The starting design was an antibody Fv modelled against a cold-shock protein from Pseudomonadota. Its heavy chain (HC) loops lay across the target's β-strands and adjoining loops, while its light chain (LC) met a single target loop.

Target sequence: MTGTGTTKWYNMHKGIGFITHDGSKEDVIVRLATLHAAGLAQLAEGQRLEFEARMGSQGLEAIMVRPI

Starting design: VH: EVQLVQSGAEVKKPGSSVKVSCKASGYTFRKEFISWVRQAPGQGLEWMGEILPPNDQAYYAQKFQGRVTITADESTSTAYMELSSLRSEDTAVYYCARNNQKKSTFDYWGQGTLVTVSS VL: NFMLTQPHSVSESPGKTVTISCTRSSGSITSEYVQWYQQRPGSAPTTVIYRNSNRPSGVPDRFSGSIDSSSNSASLTISGLKTEDEADYYCQSFDFSLDAYVFGGGTKLTVL

Backbone model:
């Protein structure tokens, strides 16, 4: 899955959060490793992102993000 | 309406274990942390740990590391806290609470579960 | 790691104003958000202030929260005290070094 979405929340201490996909309204897990690969240390609530997601054992997870 | 409903009171002997359940409703269970907080009679609040339901790993206060296990079952929207090797000082009310990430607060609490540890 | 220190008890008359302090023992009070909870006897705590100074829906505007970096403390102020405000009050923050939530020891508010 690729698309755009909005950060629902991100917990910088746990290194985990959720992005809500604009089209499907599905929530996508985002982890610190993915943010770090994009040059980001954290996300603010409401941060707009372009992203690619893959289905994993814990649901949809972002594998690439880019601020927009 | 968000609700957290906990299992009933328990009386336990020293050395045993207790498992308290917390059934969530009224929100998307997997999208918020569930914390466990206890309160001994006449004492303050003590954070024990938390879990994000889809995450395999729970987070524990150092004091409870090795004695507490926190889990979640997404199919029943239920979180669990198990405390082992019980002692009399573990007598307390055990609360589950939703740790709202947008507000940085425990915004909904279960009714509490009294666990009494006596010989 | 740090502790949050609150007075054990405070009391004041109806209609007056009370301030409950929450002093952080090490590191800056401004490093992490401070929350405040009210707990009436026999009940679970409820949030009255989150993220230093915000009120949840349904909490009266006579409840306010503030931060004083010079004294390394947070404060809960309740103006126009009512008998229904009689409760225990806890501050809470996060200890990044322990990856753990920390509660203050609690303050019993008596409204005389």

Every structure and binding outcome described here was computed, and none came from an experiment. Numbering is sequential along each chain, and residues without an HC or LC label belong to the target.

HC Phe33, HC Leu52 and HC Gln101 gathered around Trp9, and HC Lys31 hydrogen-bonded to it through the backbone. Lys14 formed salt bridges with HC Glu50 and LC Asp99, while neighbouring His13 met LC Glu32, LC Phe94 and LC Phe96. Further salt bridges joined HC Lys31 to Asp27 and HC Lys102 to Glu45.

The first mutant, HC D56N, was predicted to bind about as well as the start. HC Asp56 had hydrogen-bonded to Gln58, whereas asparagine only grazed it, suggesting that this bond contributed little. The starting sequence remained the working design.

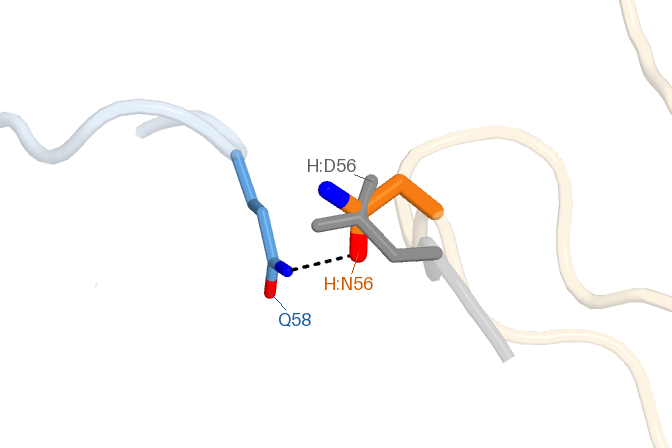
HC D56N is shown beside Gln58, with the old side chain gray, the new one orange and the target blue. In every panel, a dashed line is a polar contact in that particular model; the text goes by what most predictions agree on, which may be fewer bonds.

LC F96V was predicted to boost binding and was carried forward. The CDR-L3 phenylalanine had rested against His13, which the smaller valine scarcely reached. The ring was evidently dispensable, although the contacts did not explain why removing it helped.

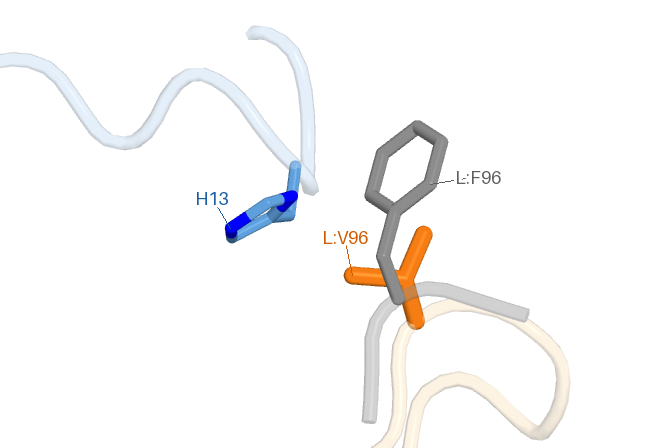
LC F96V is shown with target His13.

HC K102F underperformed the working design by a wide margin in silico. The CDR-H3 lysine had lain against Lys8 and paired with Glu45, but the mutant could not be placed reliably, so its contacts were unknown. A rigid aromatic ring may have been a poor match for this charged patch.

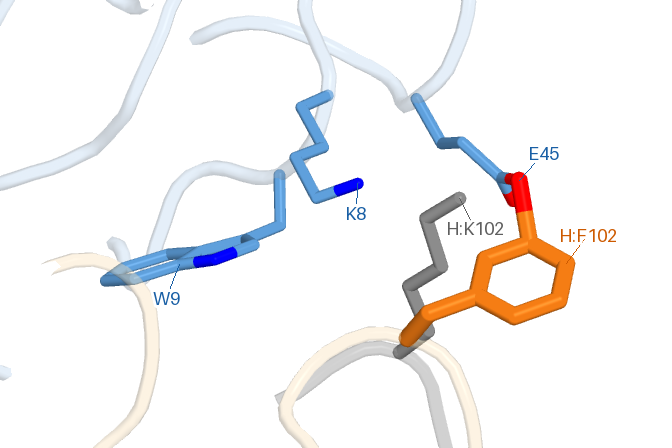
HC K102F is shown with target Lys8, Trp9 and Glu45.

HC N55V was expected to enhance affinity greatly, and it entered the working design. Both asparagine and valine at this CDR-H2 position only brushed Ile16, Arg31 and Gln58, and the hydrogen bond from HC Asp56 to Gln58 disappeared. No new contact accounted for the gain; a compact side chain branched at its β-carbon may have favored a more suitable loop shape.

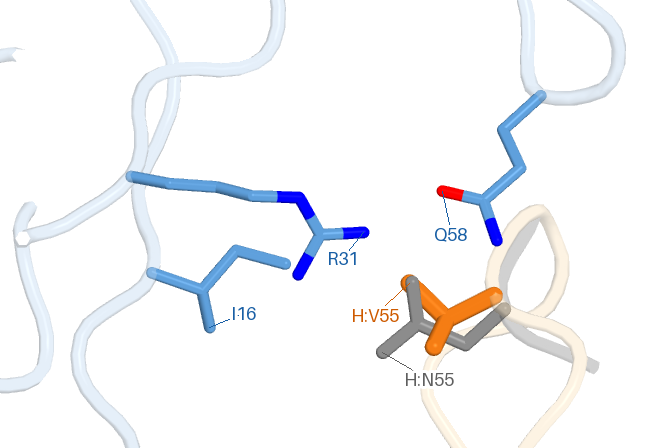
HC N55V appears alongside target Ile16, Arg31 and Gln58.

With HC K102P, binding was predicted to weaken. Proline touched Trp9 and Glu45 but gave up the salt bridge and the contact with Lys8. Losing a flexible, charged side chain, or constraining the loop backbone, could have caused the decline, and lysine was retained.

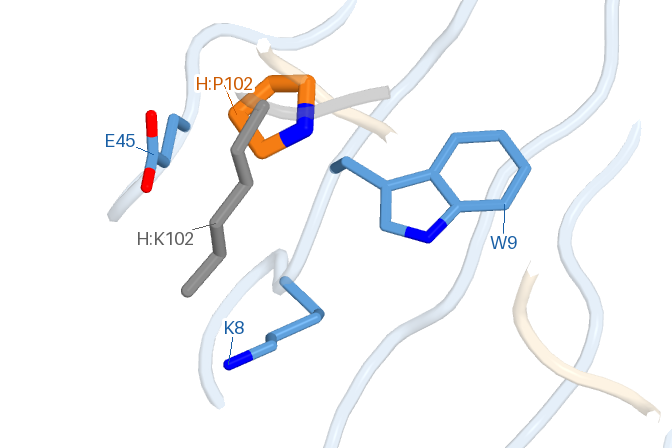
HC K102P is drawn with target Lys8, Trp9 and Glu45.

HC V55Y was predicted to diminish binding sharply. Where valine had made only glancing contact, tyrosine pressed against Ile16, Ile29, Arg31 and Gln58 and hydrogen-bonded to Arg31. The added contacts thus brought no net benefit, perhaps because the large ring disturbed the seating of the loop. Valine stayed.

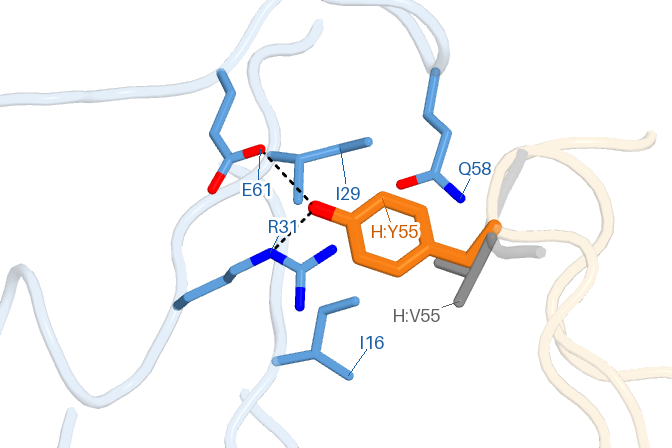
HC V55Y is shown among target Ile16, Ile29, Arg31, Gln58 and Glu61.

The HC Q101M mutant underperformed severely in silico and was set aside. Methionine still lay against Trp9 and touched Asn11, but it could not reproduce the glutamine amide's hydrogen bond to Asn11. HC Lys31 also lost contact with Phe18, and HC Lys102 with Lys8, suggesting that the bond helped position the surrounding interface.

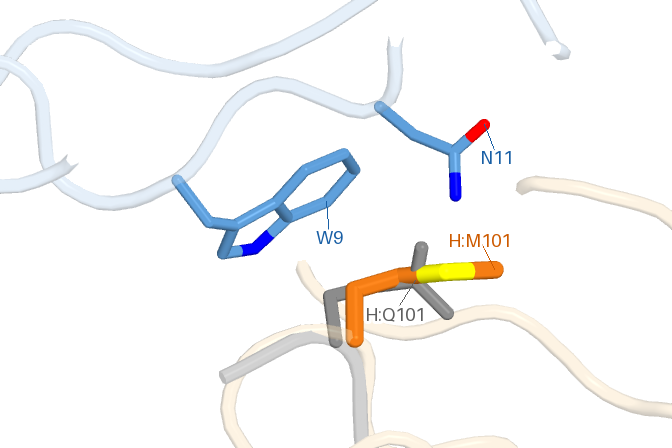
HC Q101M appears with target Trp9 and Asn11.

Reversing a charge with HC K102E left predicted binding essentially unchanged. Glutamate contacted Lys8, Trp9 and Glu45, forming a salt bridge with Lys8 while lying near the like charge of Glu45, the reverse of the lysine's arrangement. Either charge could apparently find a partner here, an option that phenylalanine and proline lacked. The working design kept lysine.

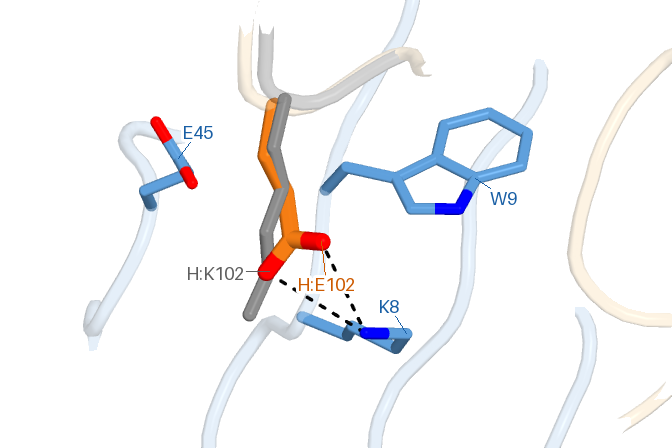
HC K102E is shown beside target Lys8, Trp9 and Glu45.

LC E32L was expected to reduce affinity and was not adopted. The CDR-L1 glutamate had hydrogen-bonded to His13, whereas leucine, with no polar group to offer the imidazole, hardly met it. Loss of that bond was the likely cost.

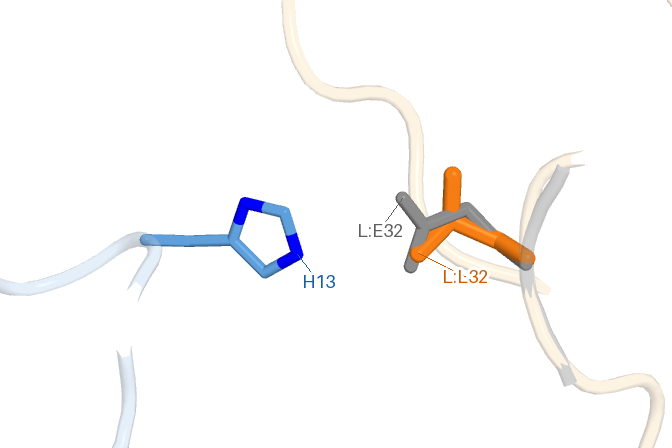
LC E32L is drawn with target His13.

HC K31L far outperformed the working design in silico and replaced it. The CDR-H1 lysine had contacted Phe18 and formed a salt bridge with Asp27, but it also sat near the positive charge of Lys8. Leucine fitted against all three and preserved the backbone hydrogen bond to Trp9. Relief of repulsion, together with nonpolar packing beside Phe18, plausibly outweighed the lost salt bridge.

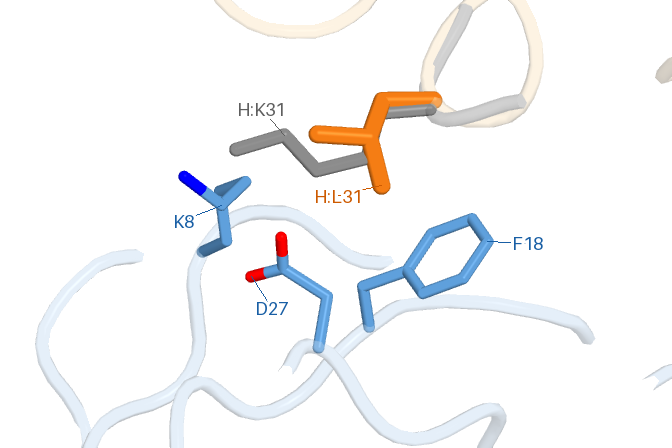
HC K31L is shown with target Lys8, Phe18 and Asp27.

For HC E50Y, the prediction was diminished binding, so glutamate was kept. Tyrosine lay against Lys14 in place of the salt bridge. LC Tyr101 gained a hydrogen bond to Lys14, and LC Glu32 and LC Val96 settled against His13, but HC Leu52 lost its packing with Phe18 and HC Tyr59 with Lys14. The new contacts seemed a poor exchange for the charge pair and that packing.

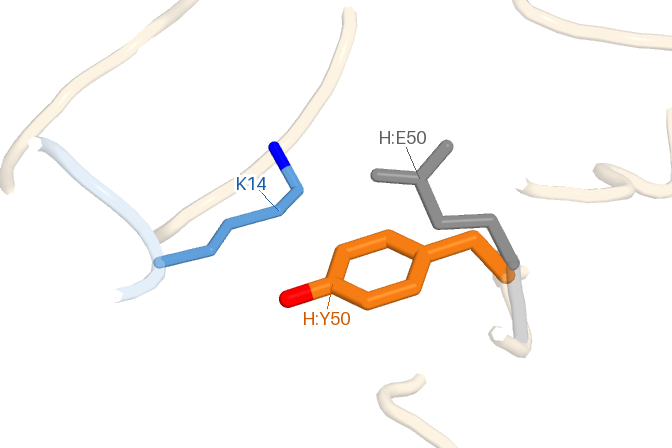
HC E50Y appears beside target Lys14.

HC V55T performed on a par with the working design in silico and was not carried forward. Like valine, threonine merely skimmed Ile16, Arg31 and Gln58. Because it resembles valine in outline but bears a hydroxyl, shape appeared to matter more here than hydrophobicity.

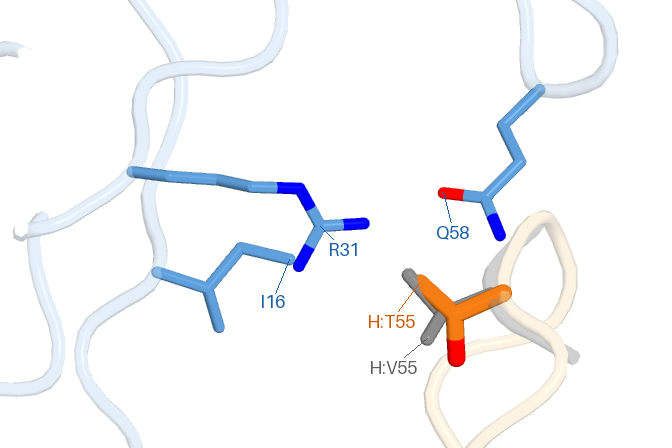
HC V55T is drawn with target Ile16, Arg31 and Gln58.

HC L31I made no appreciable difference to expected affinity. Isoleucine reproduced the contacts with Lys8, Phe18 and Asp27 and the backbone bond to Trp9, suggesting that either aliphatic isomer suited the site. Leucine remained.

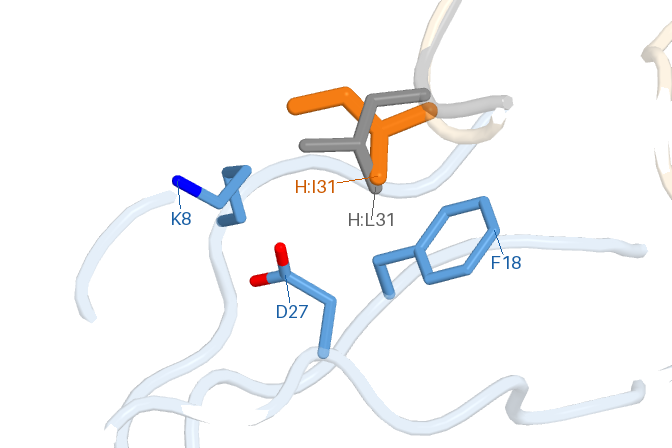
HC L31I is shown beside target Lys8, Phe18 and Asp27.

After HC V55I, predicted binding held steady, and valine was retained. The extra carbon turned a light touch on Ile16 into packing without evident benefit. The similar results for valine, threonine and isoleucine were consistent with a preference for β-branching.

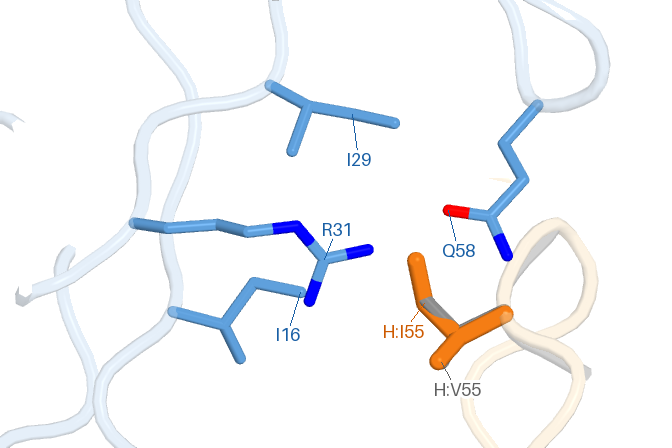
HC V55I appears among target Ile16, Ile29, Arg31 and Gln58.

HC P54D was predicted to weaken binding and was dropped. Proline had been only marginally in contact with Phe18, Ile29 and Gln58, whereas aspartate lay against Phe18 and Ile29. HC Val55 gained packing with Ile16 and Ile29 and a backbone hydrogen bond to Gln58, while HC Arg30 lost its bond to the Gln58 backbone. Placing a carboxylate on a nonpolar surface was probably costly, and the loop may also have depended on proline's rigidity.

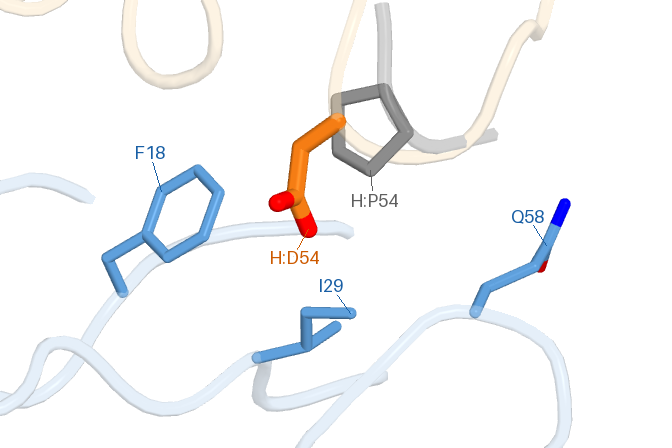
HC P54D is shown with target Phe18, Ile29 and Gln58.

The HC L52M mutation was expected to reduce affinity, and leucine was kept. It had spanned Trp9, Ile16 and Phe18, while methionine lay against Lys14 instead. HC Pro54 now packed against Phe18, and HC Val55 gained packing with Ile16 and a backbone hydrogen bond to Gln58. These apparently did not replace a branched side chain seated on the hydrophobic patch.

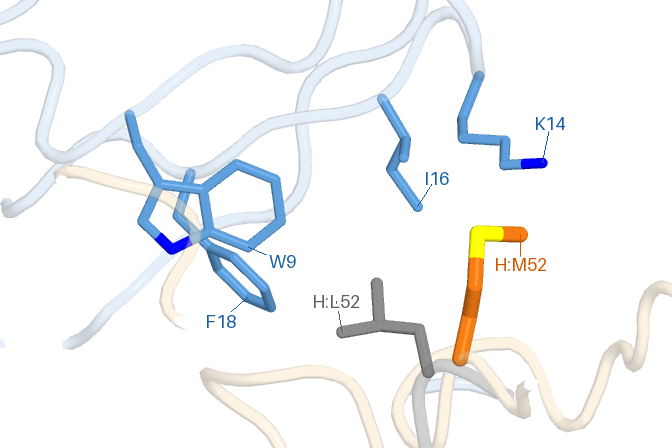
HC L52M is drawn with target Trp9, Lys14, Ile16 and Phe18.

The best design overall combined HC K31L/N55V with LC F96V. It was predicted to bind far more strongly than the start, and its interface was modelled with confidence.

Final design: VH: EVQLVQSGAEVKKPGSSVKVSCKASGYTFRLEFISWVRQAPGQGLEWMGEILPPVDQAYYAQKFQGRVTITADESTSTAYMELSSLRSEDTAVYYCARNNQKKSTFDYWGQGTLVTVSS VL: NFMLTQPHSVSESPGKTVTISCTRSSGSITSEYVQWYQQRPGSAPTTVIYRNSNRPSGVPDRFSGSIDSSSNSASLTISGLKTEDEADYYCQSFDVSLDAYVFGGGTKLTVL

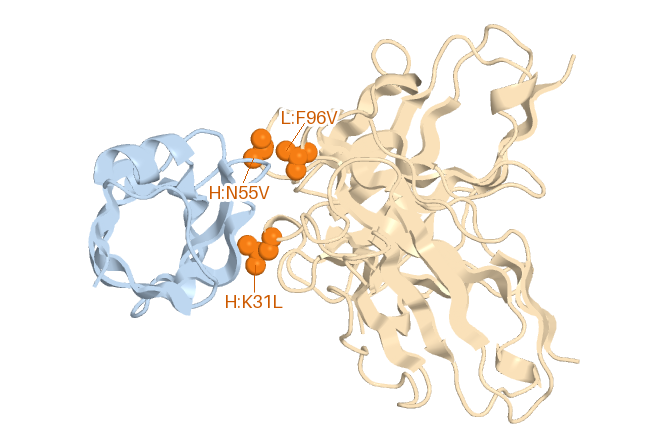
The final complex is shown with the target pale blue, the binder pale orange and the side chains changed by HC K31L/N55V and LC F96V as orange spheres.

Overall, the predictions favored a binder that covered Trp9, Ile16 and Phe18 with nonpolar side chains, notably leucine at HC 52 and leucine or isoleucine at HC 31. Around this patch they favored specific polar partners: HC Gln101 for Asn11, HC Glu50 for Lys14, LC Glu32 for His13, and lysine or glutamate at HC 102 between Lys8 and Glu45. HC Arg30, HC Phe33, HC Tyr59, LC Phe94 and LC Asp99 completed the interface but were not varied. Where contact was light, compact residues fared best: proline at HC 54, a β-branched residue at HC 55 and valine at LC 96. The predictions argued against aromatic rings at HC 50, HC 55, HC 102 and LC 96, lysine at HC 31, aspartate at HC 54, methionine at HC 52, and nonpolar replacements for the polar partners.